Side-chain swaps in a minibinder against a Pseudomonas oxidoreductase

The target, from an SDR family NAD(P)-dependent oxidoreductase of Pseudomonas: MTSTIAIITGAAQGIGAAIARRFVQEGCFVYVTDVNDVLGRATVTALGDRACYLHLDVRSEEDWQRVTTHVLEAHGRLDVVVNNAGITGFEQGAAQHDPEHA

The starting 81-residue minibinder: RRLIPVFNVADRIPREGETATINPTYTDENGKLRVKRVTVTFRYDDGNLYATFALDDGEEEEYPVKASTDADGVVLLPFSR

Predicted complex (target, then binder):
């Protein structure tokens, strides 16, 4: 009866989609969110009934409000957010930082 | 106010002083779910990793980060207390 409810950003493909698949395998209900609606819907189709696609541009507060409202209305809870979009690298100055040599 | 557990995906463990842009989710004082885009700064204290960022009104908050690597080698940086 109780499922963990998760939102995953950048989840239409790549690492985000792999995380979504893992969360579904672990019994979570997963919102696959992305700006690429075609790939996002395809990913959800492959994941089955424990996933749902919602369009989300992580830079848009309006999109976040719409998505979080939808999730709360559907489930009454949101347990975890996976930020995959927008944290693809750390800020290290003008050039790539070389942490292995420091 | 309460932060919803947030897992941040990265390709490596952050180093001291590095920053990133994240979208923490939290419940405001009225119980409404909010998400804010912020800059987080990572720091170490006695070998423990912490994430510092400001939500509303500029007050900085600090969260311990128990970094982990999943079965596919993806680094997760959960922010929760």
């Amino acid at each position: 009866m109780t499922s963990t409810i998760a939102i995953i950003t950048g989840a239409a493909q790549g690492i985000g989609a792999a995380i979504a698949r893992r969360f579904v395998q672990e019994g979570c209900f997963v919102y696959v969110t992305d700006v690429n609606d075609v790939l996002g819907r395809a990913t959800v189709t492959a994941l089955g009934d424990r996933a749902c696609y919602l369009h989300l541009d992580v830079r848009s507060e309006e999109d976040w409000q719409r998505v979080t409202t939808h999730v709360l209305e559907a489930h009454g809870r949101l347990d975890v957010v996976v930020n995959n979009a927008g944290i693809t690298g750390f800020e290290q100055g003008a050039a790539q930082h070389d942490p292995e040599h420091a | 106010r309460r932060l919803i557990p947030v897992f941040n995906v990265a390709d490596r463990i952050p180093r001291e002083g590095e920053t990133a842009t994240i979208n923490p989710t939290y419940t405001d004082e009225n119980g409404k779910l909010r998400v804010k885009r912020v800059t987080v700064t990572f720091r170490y204290d006695d070998g423990n990793l912490y994430a510092t960022f400001a939500l509303d009104d500029g007050e900085e908050e600090e969260y311990p980060v128990k970094a982990s690597t999943d079965a596919d080698g993806v680094v997760l940086l959960p922010f929760s207390r």

The site comprised a target strand (V80 to N83), the following loop bearing I87 and F90, and neighbouring helices bearing I15, I19, W64, T68 and L72. All structures and binding effects described here were computed, not measured. Swap positions refer to the binder.

1. Provided I to P at position 4, R to M at position 12 and K to R at position 32 were present, the predicted hold on the target loosened. Binder I4 had rested on target L78 and binder R12 on target F90, while binder K32 was peripheral. The candidate could not be docked reliably, and no single swap could be blamed.

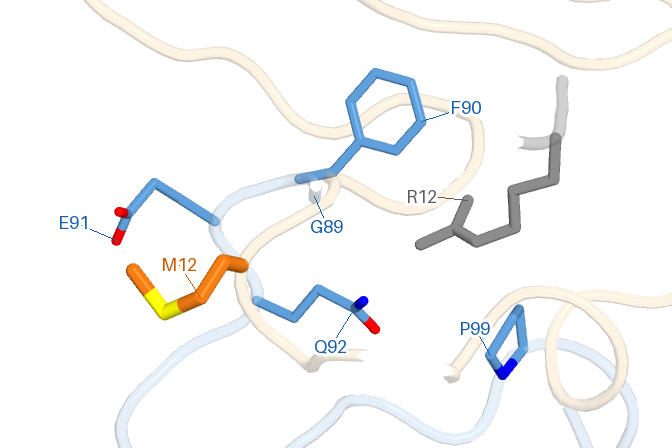
R to M at position 12, overlaid on the earlier pose near target F90 and Q92, with the old side chain gray, the new orange and target residues blue. Here and below, any dashes link polar atoms that lie close in one sampled model; the description keeps to bonds found in a majority of the models.

2. T to V at position 25 gave a better predicted binder, which became the current lead. Threonine had only grazed target L78 and V81, whereas valine settled against V81. Exchanging a hydroxyl for a methyl probably suited this nonpolar patch.

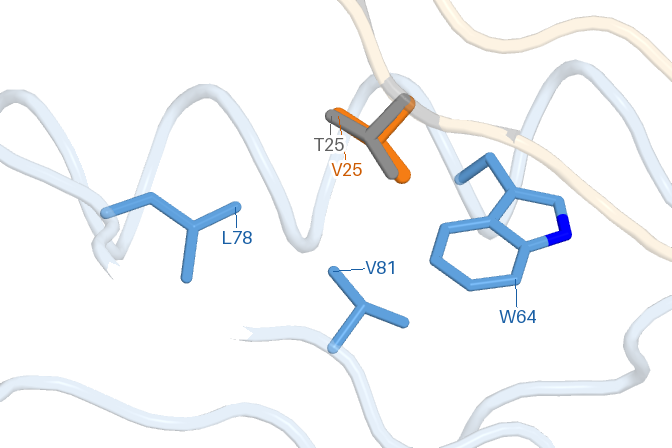
T to V at position 25, with target W64, L78 and V81.

3. Put simply, V to L at position 9 left the binder predicted to stick much as before, and it was not retained. Leucine kept the backbone hydrogen bond to target N83 and the contact with N84, and also reached I19, without evident benefit.

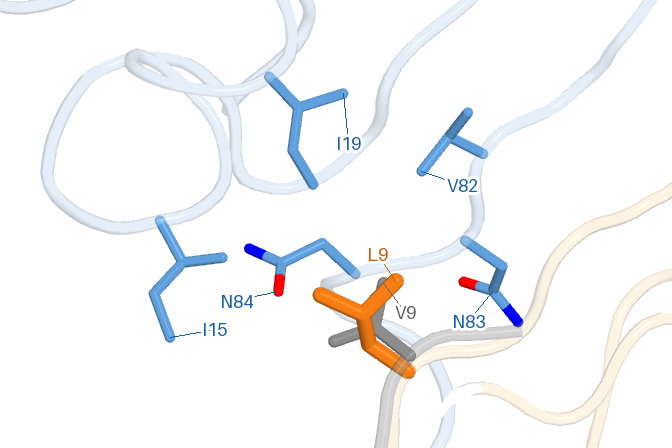
V to L at position 9, with target I19, N83 and N84.

4. Relative to the current lead, D to Q at position 11, P to Q at position 14 and L to Q at position 33 were predicted to disfavor complex formation strongly. No dependable pose emerged. Binder P14 had touched target F90, and binder L33 had lain against target T68, L72 and L78; polar glutamine may have suited neither surface.

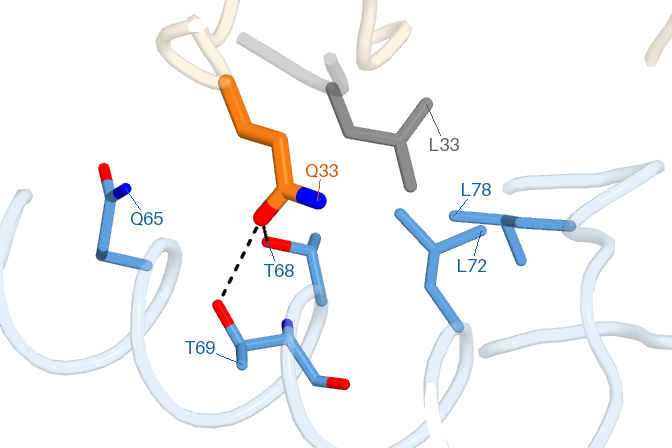
L to Q at position 33, with target T68, L72 and L78.

5. With V to D at position 25, predicted binding weakened, and the binder's placement became uncertain. Valine had packed against target V81, where a carboxylate would probably shed water without finding a polar partner.

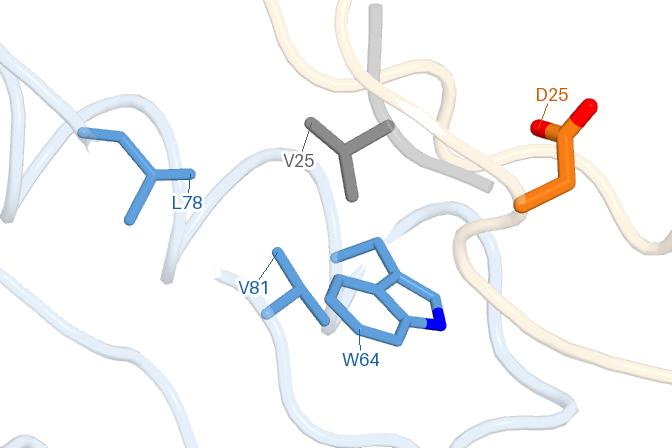
V to D at position 25, overlaid on the earlier pose beside target L78 and V81.

6. The candidate with V to I at position 9, R to Y at position 12 and L to M at position 33 was, as modelled, a far weaker binder. The original residues had met target N84, F90 and the patch around L72, respectively. No trustworthy complex was obtained, and the old contacts did not explain so large a loss.

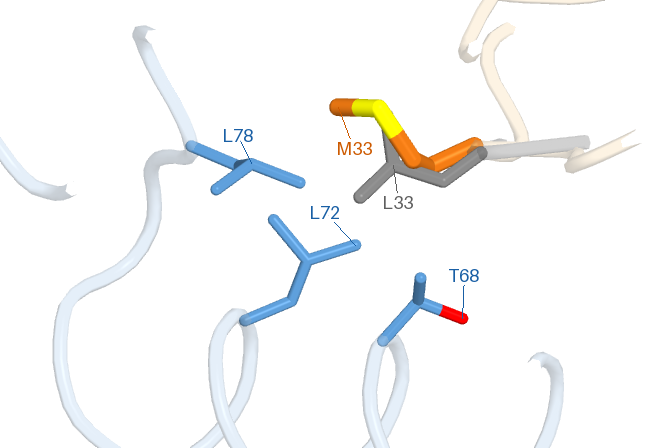
L to M at position 33, with target T68, L72 and L78.

7. Provided P to K at position 14 was present, the predicted hold loosened greatly, leaving no credible pose. Proline had rested on target F90. Its ring may have both supplied nonpolar surface and stiffened the binder loop, as a flexible, charged lysine could not.

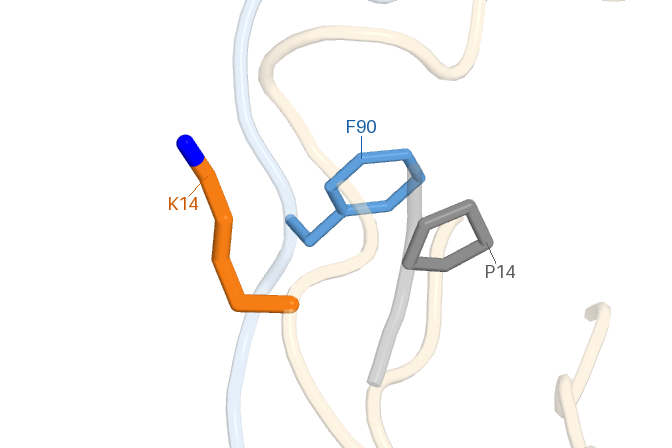
P to K at position 14, overlaid on the earlier pose beside target F90.

8. R to K at position 12 brought no appreciable change in predicted binding and was set aside. Both residues lay against target F90, suggesting that either long, positively charged side chain could serve beside the ring.

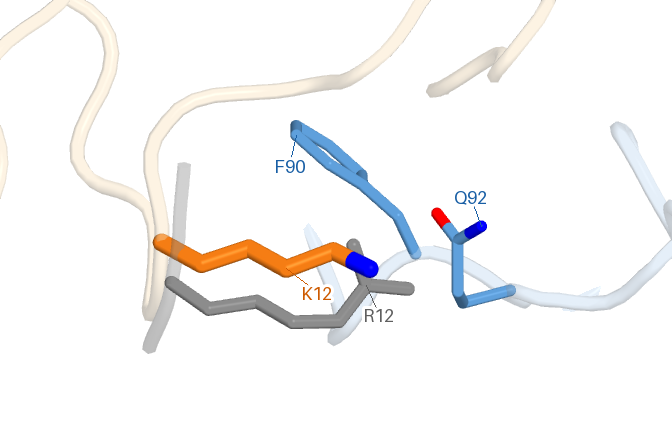
R to K at position 12, with target F90 and Q92.

9. In short, V to Y at position 6 made the binder stick more tightly in the prediction, and it was carried forward. Valine had scarcely reached target V81 and N83; tyrosine packed against both and hydrogen-bonded to N83. These gains apparently outweighed the lost contact between binder A20 and target F90.

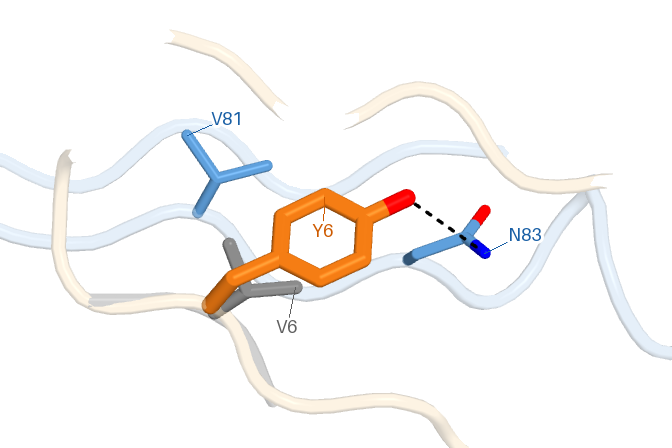
V to Y at position 6, with target V81 and N83.

10. Against the current lead, Y to L at position 6, R to S at position 15 and G to W at position 17 were predicted to disfavor the complex strongly. Its geometry was left uncertain. Leucine lacked the hydroxyl of tyrosine, which had bonded to target N83, and tryptophan may have crowded the backbone pairing of binder G17 with target G93.

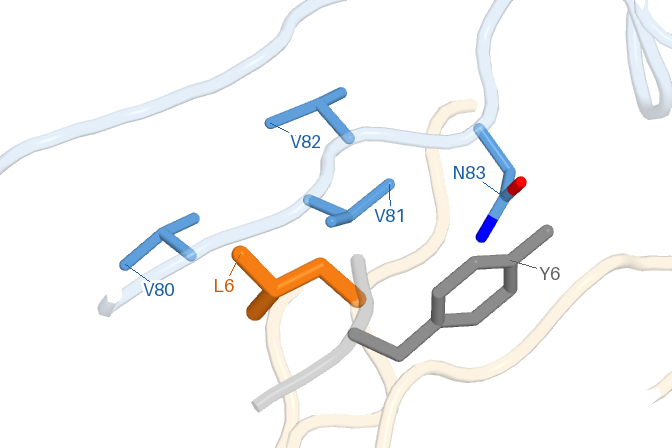
Y to L at position 6, with target V80 to N83.

11. With P to A at position 5, F to T at position 7 and E to D at position 18, predicted binding held steady, and the lead stood. Threonine gave up phenylalanine's packing on target V80 and V82, but the backbone bonds to V81 and N83 survived, and aspartate still touched target F90. Strand pairing may therefore have mattered more than the aromatic ring.

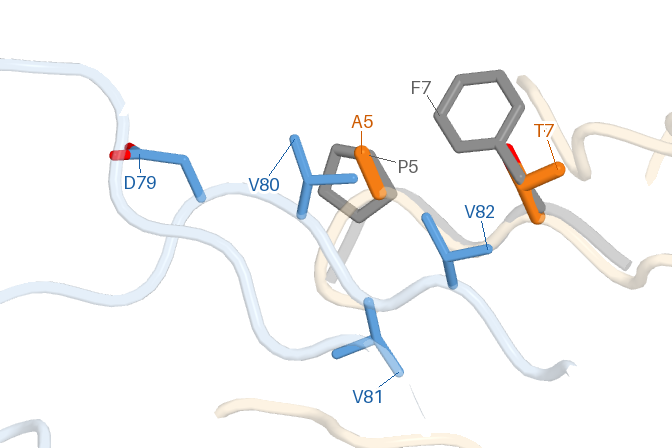
F to T at position 7 and P to A at position 5, with target D79 to V82.

12. The candidate carrying F to L at position 7, N to M at position 8 and I to V at position 22 was modelled as a stronger binder and became the current lead. Leucine preserved the strand pairing and the contact with target V82. Methionine traded asparagine's contacts with target N83 and I87 for packing on F90, while valine withdrew from I87. Sulfur against an aromatic ring may have helped, though no swap was tested alone.

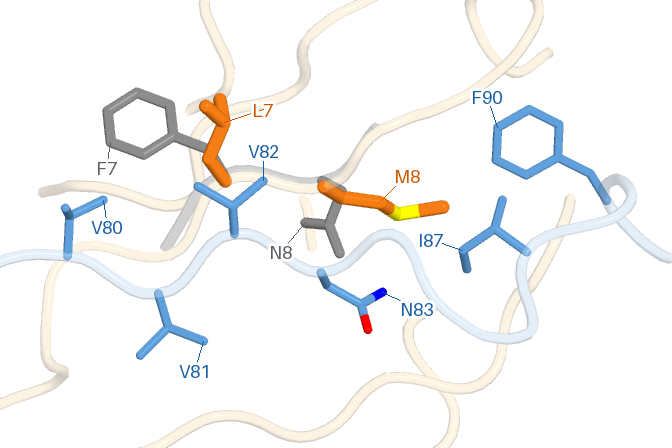
F to L at position 7 and N to M at position 8, with target V82, N83, I87 and F90.

13. Provided T to V at position 21, V to Q at position 22 and D to E at position 56 were present, the predicted hold tightened, and all were kept. Positions 21 and 22 had only brushed target N83. Now valine packed against target I87 and T88, with a backbone bond to T88, and glutamine hydrogen-bonded to N83; position 56 remained without lasting contact. Binder N23 exchanged its hydrogen bond to target V58 for one to W64. Better matching of polarity plausibly underlay the joint gain.

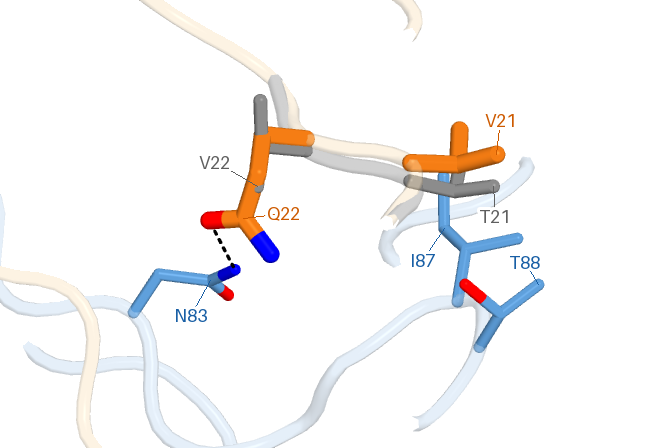
T to V at position 21 and V to Q at position 22, with target N83, I87 and T88.

14. L to G at position 7, G to Y at position 17 and T to R at position 19 yielded a much worse predicted binder, with no reliable placement. All the original residues had made backbone hydrogen bonds, to target V81 and N83, G93, and E91 respectively. Glycine's flexibility or the added bulk may have disturbed this pairing.

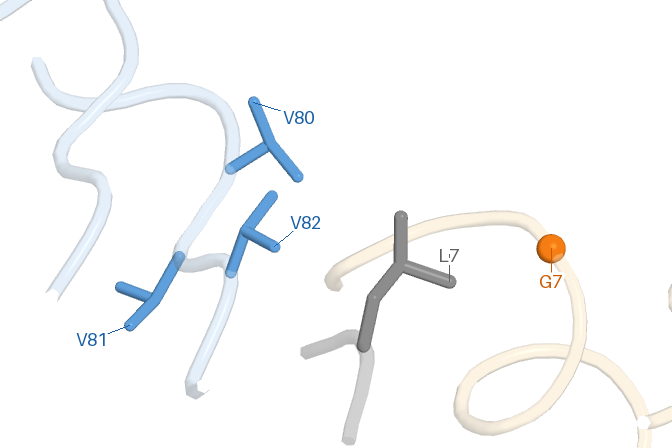
L to G at position 7, overlaid on the earlier pose beside target V80 to V82.

15. Put simply, P to M at position 5, R to Y at position 12 and Q to L at position 22 made the binder stick less tightly in the model. Methionine and tyrosine kept their predecessors' contacts, but leucine could only lean on target N83 where glutamine had hydrogen-bonded. Binder N23 also lost its bond to target W64. These polar losses were a possible cause.

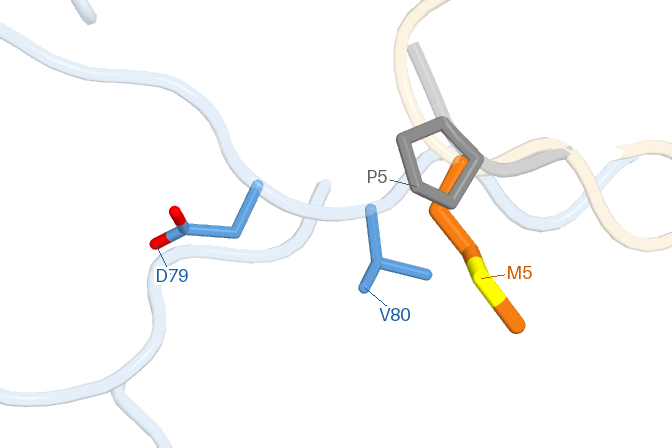
P to M at position 5, with target D79 and V80.

16. Relative to the current lead, I to V at position 4 left predicted complex formation essentially unaffected and was not adopted. Valine still covered target L78, D79 and V80, so isoleucine's extra carbon appeared dispensable.

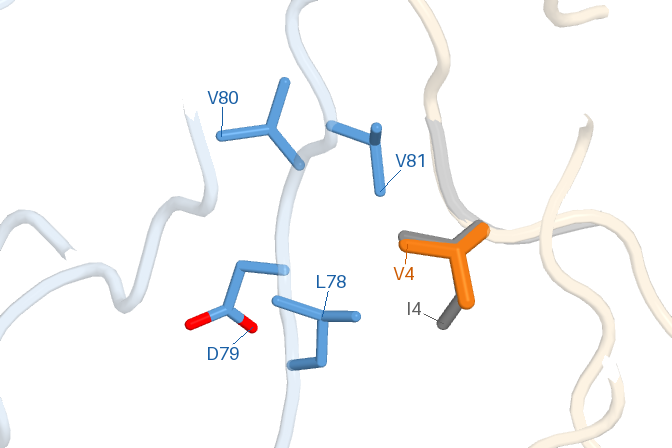
I to V at position 4, with target L78 to V81.

17. With N to F at position 23, computed binding stayed level, and asparagine was retained. Phenylalanine spread across target V58, R59, W64 and I87 but forfeited the hydrogen bond to W64, changes that may have cancelled.

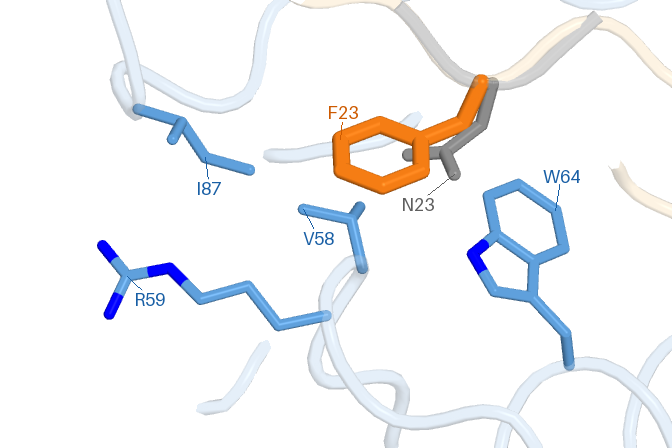
N to F at position 23, with target V58, R59, W64 and I87.

18. The candidate with Y to W at position 6, E to D at position 18 and V to L at position 74 was a far weaker binder in the model. Tryptophan still packed on target V81 and N83 but lost the hydrogen bond to N83. Aspartate no longer reached target E91, leucine stayed on target I15, and binder N23 lost its bond to target W64. The missing bonds may have contributed, but the swaps were not separated.

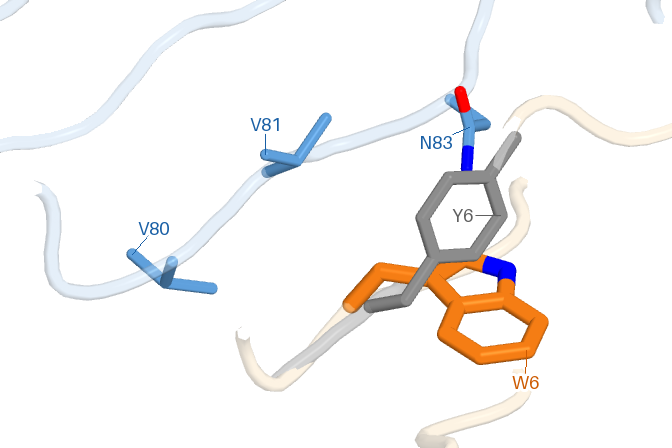
Y to W at position 6, with target V80, V81 and N83.

Candidate 13 was the best overall, predicted to bind far better than the start through a confidently modelled interface. Its sequence was: RRLIPYLMVADRIPREGETAVQNPVYTDENGKLRVKRVTVTFRYDDGNLYATFALEDGEEEEYPVKASTDADGVVLLPFSR

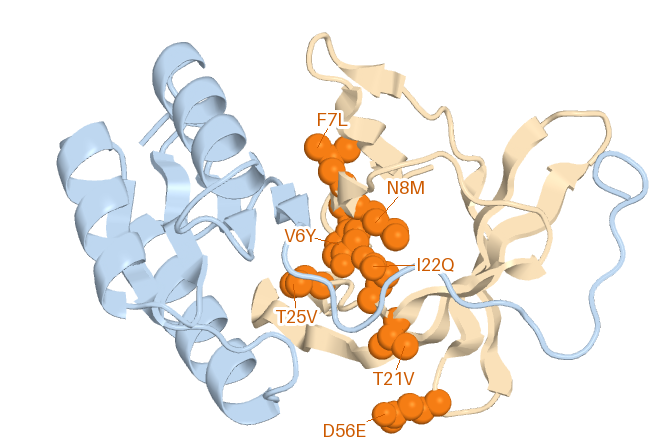
The final complex, with the target pale blue, the binder pale orange and side chains differing from the start as orange spheres.

The predictions favored a binder that paired its backbone with target V81 and N83 through positions 5, 7 and 9, and with target G93 and E91 through positions 17 and 19. Target F90 was surrounded by binder residues, including M8, P14, F42, L77 and a long side chain at position 12, where arginine or lysine served. Nonpolar target patches were met by valine at binder positions 21 and 25 and leucine at 33. Target N83 appeared to prefer hydrogen-bonding partners, namely tyrosine at binder position 6 and glutamine at 22. Extra bulk at positions 9 and 23 brought no predicted gain.

The clearest things to avoid were aspartate at position 25 and lysine at 14. Replacing binder Y6, G17, Q22 or L33 was also disfavored, though only ever alongside other swaps.